# Reading a helical surface: a nanobody against a DinB family protein

The target is a DinB family protein from a Chloroflexota bacterium, and the site considered here is built from its helices. Leucines and alanines, among them Leu15, Leu19, Leu30, Ala112 and Leu115, form a greasy surface. Around them stand acids, Asp16, Glu24, Glu27 and Glu108, with the basic Arg26 and Arg111 close by. The chemical problem is to cover the nonpolar ground while satisfying the charges that border it.

The binder is a nanobody, a single antibody domain that reaches its target through three loops, CDR1, CDR2 and CDR3. Everything below, structures and outcomes alike, is a prediction model's view of the interface and not a laboratory result. Each variant was compared with the best design so far. Residues are numbered sequentially along each chain as shown.

Target sequence: MYPLPVTAAPTAAALDERLTRLAEAREALLDALEGLDQARFVRRPPDPAAEGDRRWSIREVLWHVADSDRCWRGWIEGALRGEGVTRFHGVRRPAHLNTLPQLIESLEEQRAATLALLGGLDEDADLTTRRPTPSHDRSVLEALDHLTSHDREHAEQIAALAALPPGEER

Starting nanobody: QVQLQESGGGLVQAGGSLRLSCAASGNISSFIIRGWYRQAPGKEREFVAGIIRSATKYADSVKGRFTISRDNAKNTVYLQMNSLKPEDTAVYYCAAGYTYLIPKYWGQGTQVTVSS

Here is the predicted structure of the unmutated complex.
């Protein structure tokens, strides 16, 4: 007769690790914003042939990050109910959200909601079953890994945009 | 709106122990990163310890001596401080937020004084 395990579920430790990585990635993103003035915040890269997210100002990047957080949080809620979706529906930046402090507030609001969801999960929450996403199937843990990478990639993008010399913006 | 209140500070001899408490009220559920910081007179505020759920992080100067923990039912975070040294003398602040190094909310602070 083998004794029953008395240790905590491994997925709880895995969630804690992901939450730590997510916080560190957000710090990198916020660090990239330090010292920006409004002009640098709204200018676009100079290359008129750039496409997609390469055309974005830092303001557009921050809205995208906030809106992505909202979309992935919705996906996570569904995945915990056994659902998946293959398409996200982004929301345009509201016309009144224009300044760096306002966009930071938007980031904080969306991330706070995501962390509240994750911080309230039971030990038996299903964090490992893969479900459809817009790209490939992911578990909740893998979606958090994606959000972590997403913040770090956009932190690098923001740093590059902030470093553009004066007079190169459009 | 979040309010944080520290307690448990005081005067202690070197080598002694103290336990700080930080009670939270308000809509704290979204600020799952809780931490302790300290500021000695004339110095910058510095990170001491932080916690997400059960994952912990410590400043090098306190590793092995200090332990952060939490009681979610009471919305309270603790800092157990052992083997205290005079250089641990500071006002200790608890904090809550979304990152370890950039907290959103701060308590008013509690004094810890370690005499030689």
């Amino acid at each position: 007769m083998y004794p029953l395990p008395v240790t905590a579920a491994p997925t709880a430790a895995a969630l804690d690790e992901r939450l730590t990585r997510l916080a560190e990635a957000r710090e990198a993103l916020l660090d990239a914003l330090e010292g920006l003035d409004q002009a640098r915040f709204v200018r676009r890269p100079p290359d008129p042939a750039a496409e997609g997210d390469r055309r974005w100002s830092i303001r557009e990047v921050l809205w995208h990050v906030a809106d992505s957080d909202r979309c992935w949080r919705g996906w996570i809620e569904g995945a915990l109910r056994g659902e998946g979706v293959t398409r996200f529906h982004g929301v345009r930046r509201p016309a009144h959200l224009n300044t760096l402090p306002q966009l930071i507030e938007s980031l904080e609001e969306q991330r706070a909601a995501t962390l509240a969801l994750l911080g309230g999960l039971d030990e038996d929450a299903d964090l490992t079953t893969r479900r459809p996403t817009p790209s490939h199937d992911r578990s909740v843990l893998e979606a958090l890994d994606h959000l972590t990478s997403h913040d770090r990639e956009h932190a690098e993008q923001i740093a590059a945009l902030a470093a553009l010399p004066p007079g190169e913006e459009r | 709106q979040v309010q944080l209140q520290e307690s448990g500070g005081g005067l202690v001899q070197a080598g002694g122990s103290l336990r700080l408490s930080c009670a939270a009220s308000g809509n704290i559920s979204s600020f799952i990163i809780r931490g302790w910081y300290r500021q000695a007179p004339g110095k910058e505020r510095e990170f001491v310890a932080g916690i997400i759920r059960s994952a912990t992080k410590y400043a090098d100067s306190v590793k092995g001596r200090f332990t952060i923990s939490r009681d979610n039912a009471k919305n309270t975070v603790y800092l157990q401080m052992n083997s205290l040294k005079p250089e641990d003398t500071a006002v200790y602040y608890c904090a809550a937020g979304y990152t370890y190094l950039i907290p959103k909310y701060w308590g008013q602070g509690t004094q810890v004084t370690v005499s030689s």

In the starting model, CDR2 lay over target residues Leu15, Asp16 and Leu19, while CDR3 ran past Arg26, Glu27 and Leu30 to reach Glu108, Ala112 and Leu115.

## Ser54Gly with Leu101Lys

The first variant changed one residue in each of two loops. Ser54, in CDR2, hydrogen-bonded to the target's Asp16. Leu101, in CDR3, lay against Glu27 and also gave it a backbone hydrogen bond.

Should both replacements be made, the model predicted, recognition of the target would deteriorate severely. They were set aside. No trustworthy placement of the variant emerged, so its contacts cannot be read. Glycine has no side chain with which to keep the Ser54 hydrogen bond, a likely part of the loss. Lysine's charge is opposite to that of Glu27, so charge alone does not explain the result.

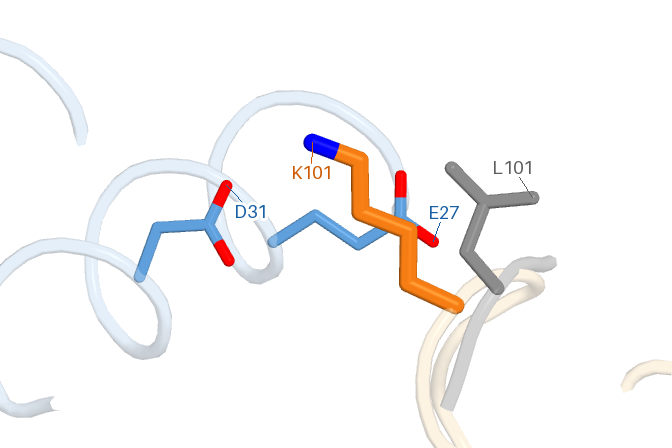
Leu101Lys in the binder, near the target's Glu27 and Asp31, with the old side chain in gray, the new one in orange, target residues in blue, and the variant laid onto the earlier design's pose. Dashes in these pictures mark polar contacts in a single prediction; only those that persist from model to model count as bonds in the text.

## Arg53Gly with Ser54Gly

Two neighbors in CDR2 were replaced together. Arg53 lay along the target's Leu15, Asp16 and Leu19 and formed a salt bridge with Asp16. Ser54 hydrogen-bonded to the same acid.

When the pair was introduced into the best design so far, predicted binding declined by a large margin, and the starting design stayed in place. The model again offered no reliable pose. The likely reason is that two glycines removed every side-chain group these positions had offered to Asp16, though the pair cannot show which loss mattered more.

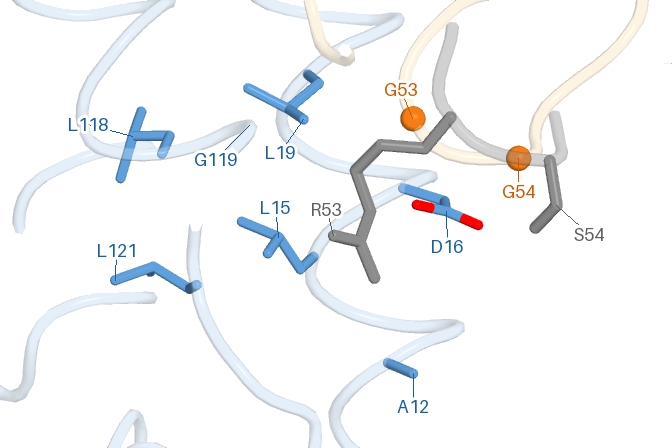
Arg53Gly and Ser54Gly in the binder, near the target's Ala12, Leu15, Asp16, Leu19, Leu118, Gly119 and Leu121, with the variant laid onto the earlier design's pose.

## Tyr98Val with Ile102Val

Both replacements fell in CDR3. Tyr98 rested against the target's Glu108, Ala112 and Leu115, and Ile102 against Leu30.

In this binder, the two replacements together gave a plain predicted boost to binding, and both were carried forward. Val98 kept Ala112 and Leu115 but met Arg111 in place of Glu108. Val102 held on to Leu30, and Phe31 in CDR1 gained contact with Ala112. A small nonpolar side chain probably suits the Ala112 and Leu115 surface, but the share owed to each valine is unknown.

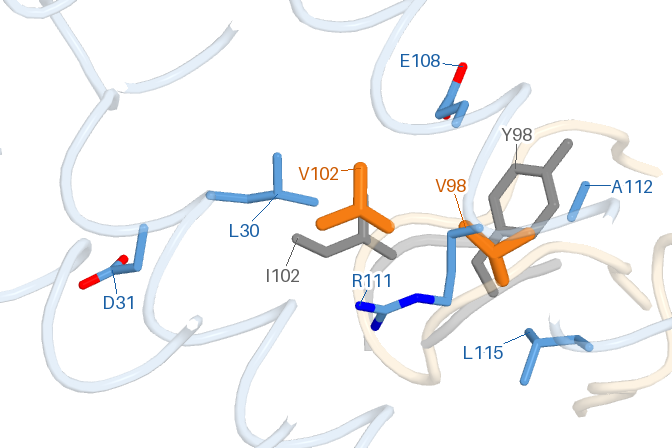
Tyr98Val and Ile102Val in the binder, near the target's Leu30, Asp31, Glu108, Arg111, Ala112 and Leu115.

## Val98Glu with Tyr100His

The next variant returned to CDR3. Val98 touched Arg111, Ala112 and Leu115. Tyr100 sat against the target's Ala23, and its backbone hydrogen-bonded to Glu27.

Computed affinity after this pair stood far below that of the best design so far, which was kept. Glu98 retained only a marginal contact with Leu115. His100 settled against Arg26, Glu27 and Leu30, without the backbone hydrogen bond. Phe31 lost Ala112, and Thr99 exchanged Arg26 and Glu27 for Glu108. A negative charge placed over a nonpolar patch, with Glu108 nearby, is a plausible cause, although His100 may have contributed.

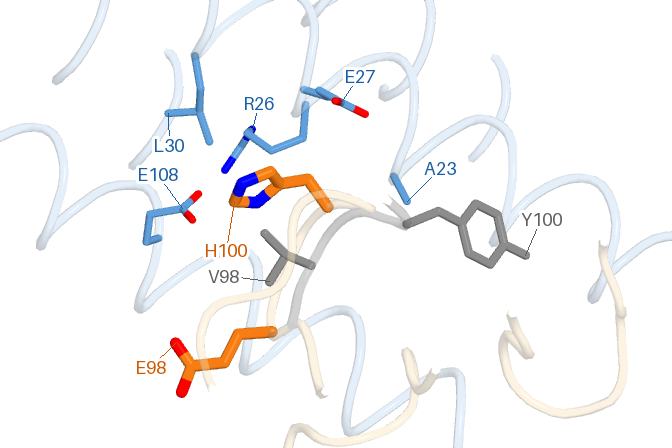
Val98Glu and Tyr100His in the binder, near the target's Ala23, Arg26, Glu27, Leu30 and Glu108, with the old binder laid onto the new pose.

## Ser54Asn with Tyr100Ile

Here CDR2 and CDR3 changed together. In the best design so far, Ser54 was only marginally in contact with Asp16, while Tyr100 kept Ala23 and the backbone hydrogen bond to Glu27.

What happened to predicted binding with this pair was a steep fall, and neither replacement was retained. The interface could not be modelled with confidence. Isoleucine is nonpolar, as Ala23 is, but lacks an aromatic ring, which may be what was missed. The asparagine could also have played a part.

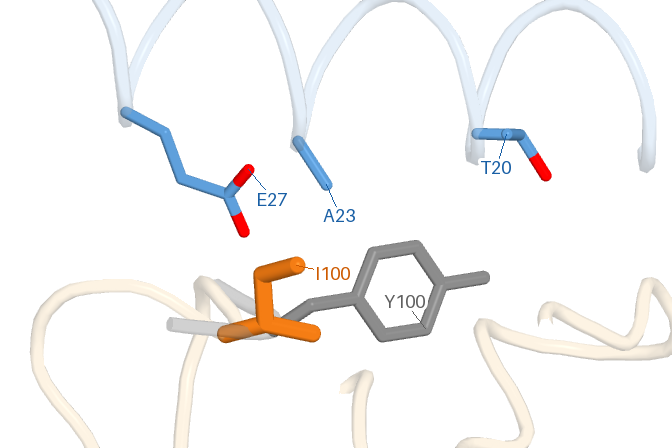
Tyr100Ile in the binder, near the target's Thr20, Ala23 and Glu27, with the variant laid onto the earlier design's pose.

## Ser30Thr with Leu101Phe

Ser30, in CDR1, touched the target's Ala112. Leu101 lay on Glu27 and hydrogen-bonded to it through its backbone.

Should these replacements be made, recognition was expected to continue essentially unaltered, so the best design so far was not replaced. Thr30 still met Ala112, and Phe101 kept both of its predecessor's interactions. Arg53 gave up its packing against Asp16. The preserved contacts fit the level result, as both replacements were modest in polarity.

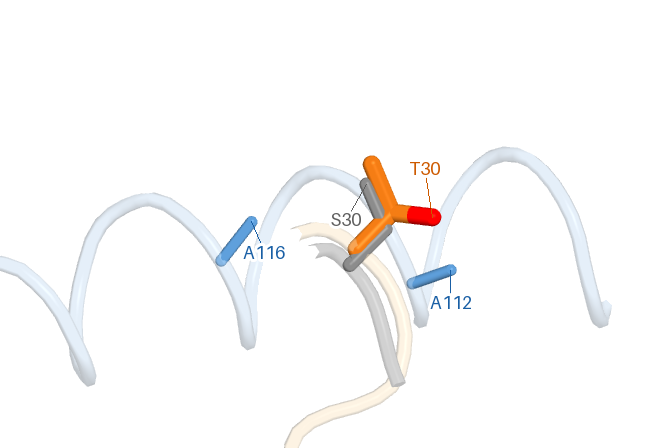
Ser30Thr in the binder, near the target's Ala112 and Ala116.

## Ser29Tyr with Val98Leu

Ser29, in CDR1, had only a glancing contact with the target's Ala116. Val98 covered Arg111, Ala112 and Leu115.

When both were introduced into the best design so far, computed binding declined plainly, and they were dropped. Tyr29 came no closer to Ala116 than serine had. Leu98 kept Ala112 and Leu115 but traded Arg111 for Glu108, and Phe31 lost Ala112. The extra bulk of one or both side chains may have disturbed the neighboring loop; the pair does not say which.

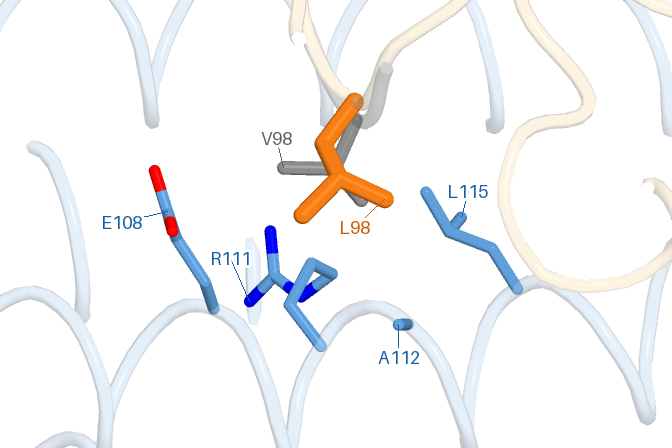
Val98Leu in the binder, near the target's Glu108, Arg111, Ala112 and Leu115.

## Tyr100Arg

This single replacement tested one CDR3 position alone. Tyr100 rested on Ala23, with its backbone hydrogen-bonded to Glu27.

In this binder, the arginine was predicted to reduce binding severely, and tyrosine was kept. No dependable pose was obtained. Because nothing else changed, the loss belongs to this position. The target offers an acid in Glu27, yet a positive charge did not compensate; presumably the aromatic ring beside Ala23 was worth more.

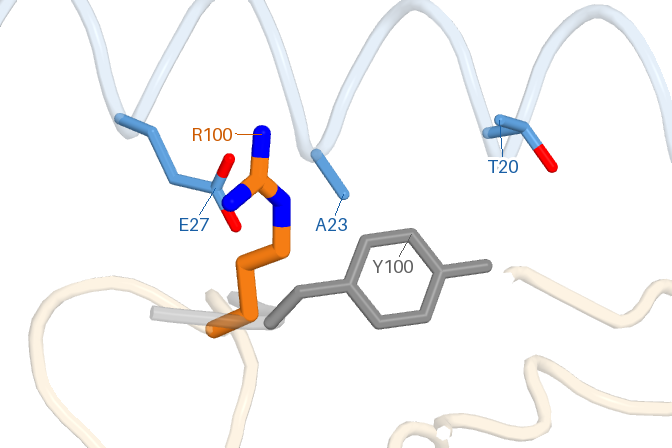
Tyr100Arg in the binder, near the target's Thr20, Ala23 and Glu27, with the variant laid onto the earlier design's pose.

## Phe31Ile with Arg53Asn

Phe31, in CDR1, lay against the target's Ala112. Arg53, in CDR2, spanned Leu15, Asp16 and Leu19 and held its salt bridge with Asp16.

Affinity after this pair was modelled as far below that of the best design so far, which remained unchanged. The binder could not be placed with confidence. Asparagine is shorter than arginine and uncharged, so it could not have preserved the salt bridge. That is the likelier weakness, though the loss of the aromatic ring at position 31 was not separated from it.

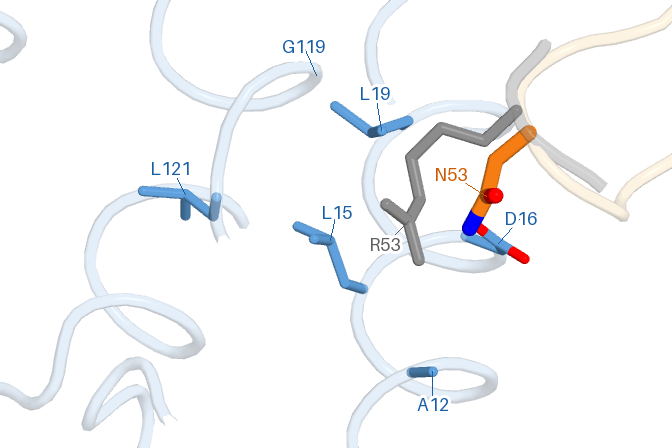
Arg53Asn in the binder, near the target's Ala12, Leu15, Asp16, Leu19, Gly119 and Leu121, with the variant laid onto the earlier design's pose.

## Ile52Pro with Tyr100Gly

Ile52, in CDR2, covered the target's Leu19. Tyr100 again supplied its contact with Ala23 and its backbone hydrogen bond to Glu27.

What happened to expected binding with these replacements was another large drop, and the earlier residues stayed. The model did not settle on a credible interface. Glycine left no side chain to cover Ala23, and proline's rigid ring may have strained CDR2. Either could have sufficed.

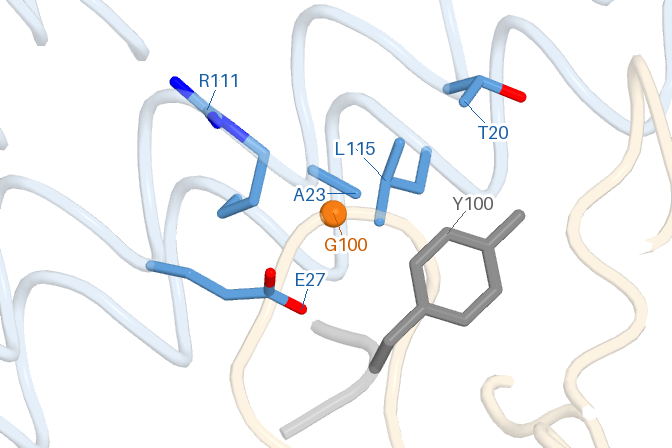
Tyr100Gly in the binder, near the target's Thr20, Ala23, Glu27, Arg111 and Leu115, with the variant laid onto the earlier design's pose.

## Tyr100Arg with Leu101Pro

Arginine was tried again at position 100, now beside a proline. Both original residues gave Glu27 a backbone hydrogen bond; Tyr100 also touched Ala23, and Leu101 lay on Glu27 itself.

Should both be made, the prediction ran, recognition would deteriorate greatly, and the pair was rejected. No firm pose supported any new contact. Arginine had already fared badly here alone, so the result adds little about proline. Proline does lack the backbone N–H of other residues, which limits its hydrogen bonding.

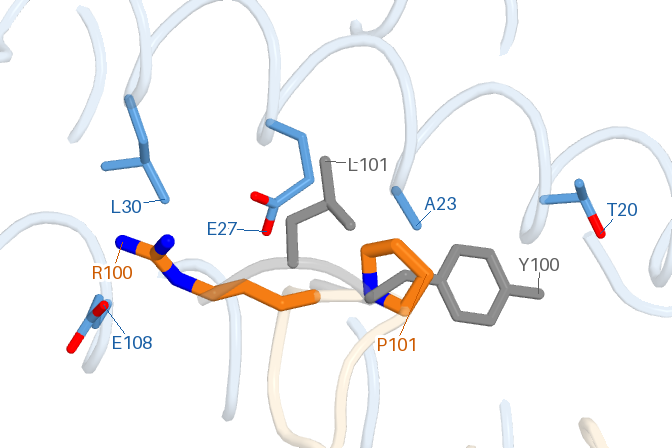
Tyr100Arg and Leu101Pro in the binder, near the target's Thr20, Ala23, Glu27, Leu30 and Glu108.

## Ile52Val with Val98Ala

This variant trimmed two nonpolar side chains. Ile52 touched Leu19, and Val98 touched Arg111, Ala112 and Leu115.

When the two were introduced into the best design so far, predicted binding declined far more than such small changes might suggest, and neither was kept. The model lost its confident view of the complex. Each replacement kept the nonpolar character but gave up size, so poorer coverage of the greasy surface is a reasonable inference. The two positions cannot be told apart.

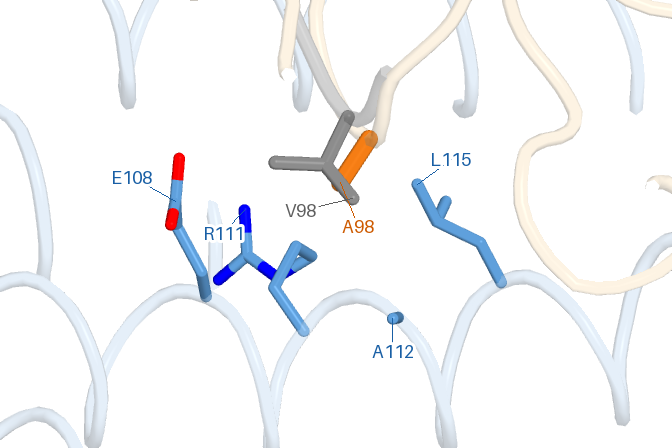
Val98Ala in the binder, near the target's Glu108, Arg111, Ala112 and Leu115, with the variant laid onto the earlier design's pose.

## Ser30Gly

A single CDR1 residue was changed. Ser30 lay against the target's Ala112.

In this binder, glycine was predicted to boost binding by a large margin, and it was carried forward. Gly30 itself kept only faint contacts, with Ala112, Leu115 and Ala116. Around it, Phe31 and Lys104 each gained contact with Glu108, while Val102 lost Leu30. Removing the small polar side chain may have let the loops settle more favorably, but the contacts do not fully account for so large a gain.

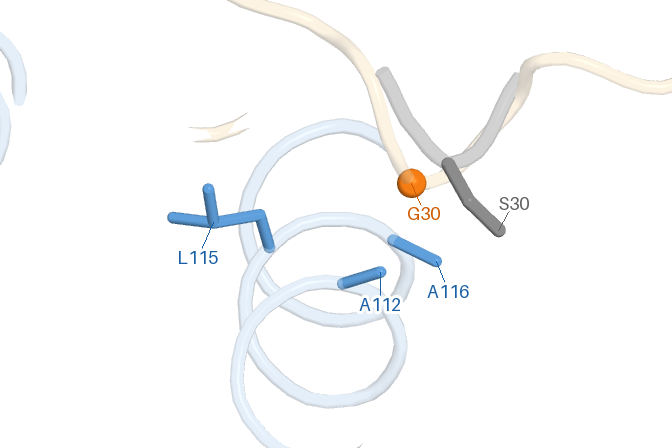
Ser30Gly in the binder, near the target's Ala112, Leu115 and Ala116.

## Leu101Arg with Lys104Gly

Both replacements altered how CDR3 met acids. Leu101 lay on Glu27 and hydrogen-bonded to it through its backbone. Lys104 rested on Glu108 and formed a salt bridge with it.

Computed affinity after this pair stood plainly below that of the best design so far, which was retained. Arg101 formed a new salt bridge with Glu27 but lost the backbone hydrogen bond. Gly104 was left with a trace of contact with Glu108, and Val102 regained Leu30. The variant moved a positive charge from one acid to another, and the likely cost was leaving Glu108 unpaired.

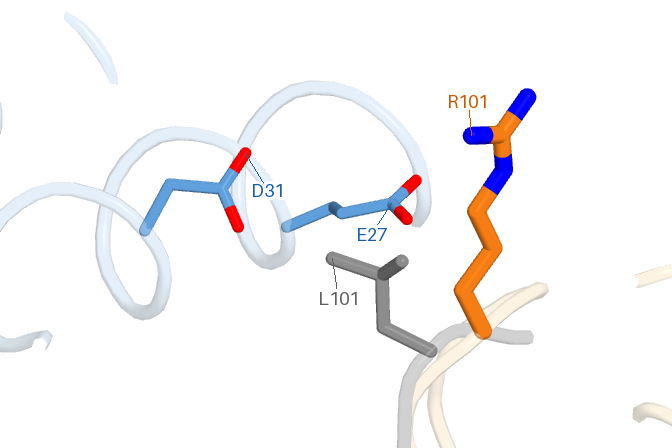
Leu101Arg in the binder, near the target's Glu27 and Asp31.

## Tyr100Thr

Position 100 was again changed alone. In the best design so far, Tyr100 no longer touched Ala23, but its backbone hydrogen bond to Glu27 remained.

What happened to modelled binding with threonine was a large fall, and tyrosine stayed. Thr100 only grazed Glu27 and lost the hydrogen bond, and Leu101 lost its own backbone hydrogen bond to the same acid. Threonine is small and has no ring, so it probably failed to hold this part of CDR3 in place.

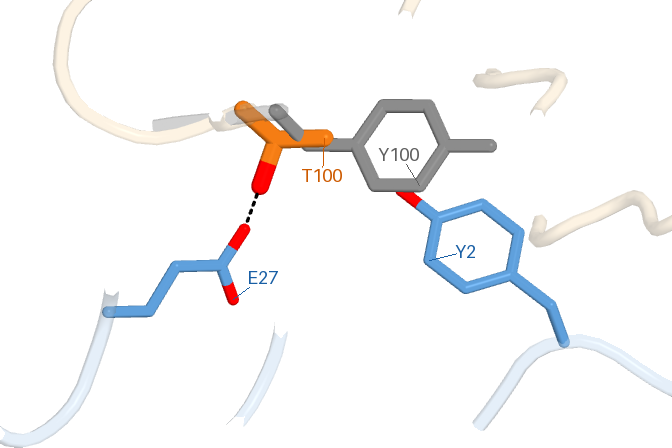
Tyr100Thr in the binder, near the target's Tyr2 and Glu27.

## Phe31Tyr with Tyr100Phe

Here a hydroxyl group was added at one position and removed at another. Phe31 lay against Glu108 and Ala112, and Tyr100 offered its backbone hydrogen bond to Glu27.

Should both replacements be made, recognition was predicted to improve plainly, and both were carried forward. Tyr31 kept Glu108 and Ala112. Phe100 kept the backbone hydrogen bond and added contacts with Thr20 and Ala23, while Val102 met Leu30 again. A fully nonpolar ring probably suits Ala23, though Tyr31 may share the credit.

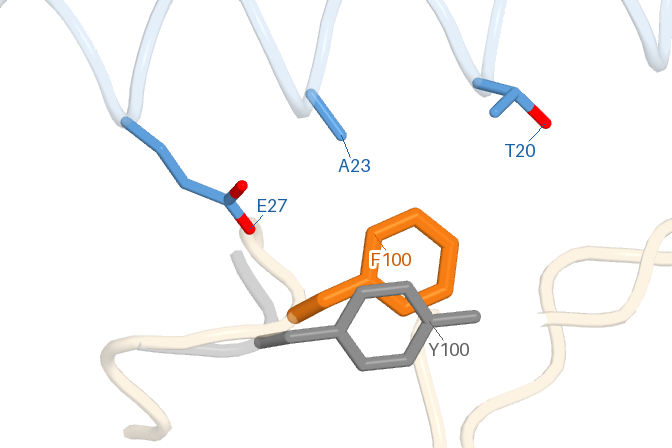
Tyr100Phe in the binder, near the target's Thr20, Ala23 and Glu27.

## Val98Leu with Phe100Arg

Two earlier side chains returned in a new combination. Val98 covered Arg111, Ala112 and Leu115. Phe100 covered Thr20 and Ala23 and kept its backbone hydrogen bond to Glu27.

When these were introduced into the best design so far, predicted binding declined plainly, and they were not adopted. Leu98 again exchanged Arg111 for Glu108. Arg100 kept the backbone hydrogen bond but lost Thr20 and Ala23. Ser54 regained its hydrogen bond to Asp16, yet Tyr31 lost Glu108, Lys57 in CDR2 lost a salt bridge with Glu24, and Val102 lost Leu30. Replacing a nonpolar ring with a charged chain is the likelier harm, with leucine's share unresolved.

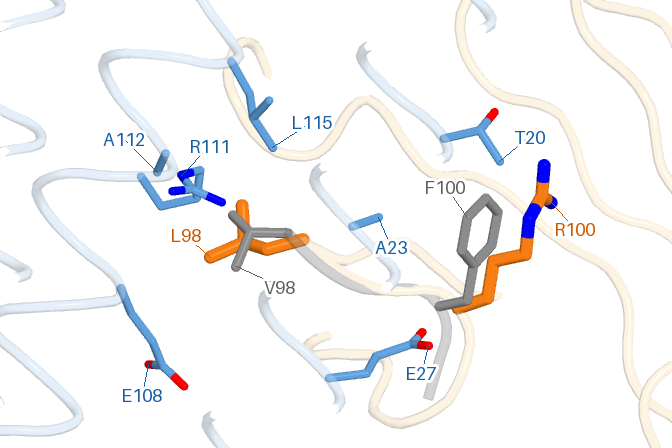
Val98Leu and Phe100Arg in the binder, near the target's Thr20, Ala23, Glu27, Glu108, Arg111, Ala112 and Leu115.

## Arg53Ala

Arg53 was now changed alone. It spanned Leu15, Asp16 and Leu19 and paired its charge with that of Asp16.

In this binder, alanine was predicted to reduce binding severely, and arginine was kept. Ala53 touched only Asp16, and the whole pose shifted. Lys57 lost its salt bridge with Glu24, Phe100 lost Thr20, and Val102 lost Leu30. Losing both the length and the charge of arginine is the probable cause.

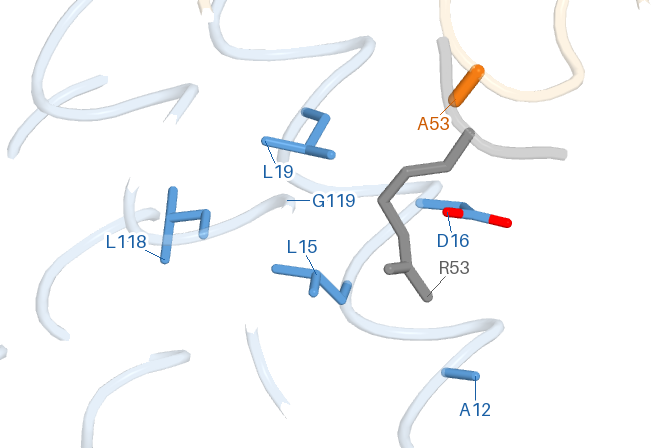
Arg53Ala in the binder, near the target's Ala12, Leu15, Asp16, Leu19, Leu118 and Gly119.

## The best design overall

The best design overall was the one carrying Ser30Gly, Phe31Tyr, Tyr98Val, Tyr100Phe and Ile102Val, predicted to bind far better than the starting nanobody.

Final nanobody: QVQLQESGGGLVQAGGSLRLSCAASGNISGYIIRGWYRQAPGKEREFVAGIIRSATKYADSVKGRFTISRDNAKNTVYLQMNSLKPEDTAVYYCAAGVTFLVPKYWGQGTQVTVSS

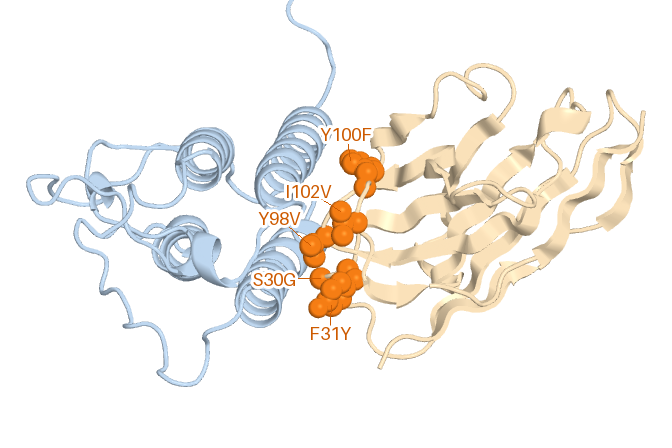
The whole final complex, with the target in pale blue, the binder in pale orange, and the side chains that differ from the start as orange spheres.

## What this target wants from a binder

The predictions favored a binder that covered the leucines and alanines with well-sized nonpolar groups and met the surrounding acids with positive charge. Arg53 was the clearest charged anchor: alanine alone was severely damaging, and glycine and asparagine failed in company. A long, positive side chain is favored there, opposite Asp16. Lys104 appeared to do similar work at Glu108, though its loss was tested only beside another change.

Position 100 favored a large aromatic side chain. Arginine and threonine each failed alone, and phenylalanine appeared in an improved pair. Histidine, also a ring but a more polar one, fared badly beside Glu98, so that case remains open. Position 98 favored valine: glutamate, alanine and leucine all came with losses, but always in pairs, and leucine's contacts were too similar to explain its deficit.

At position 30, glycine was strongly favored on its own evidence, while threonine was neutral in a pair. Position 31 tolerated tyrosine and probably wants a ring. Position 101 accepted phenylalanine without a predicted penalty; lysine, arginine and proline there accompanied losses that cannot be assigned to them alone. Ile52 and Ser54 are best left unchanged until tested singly, since every variant that altered them fell far behind.

The things to avoid, on these predictions, are a negative charge over the Ala112 and Leu115 patch, a charged or small side chain at position 100, and any shortening of Arg53. A new salt bridge should not be bought by giving up an existing one.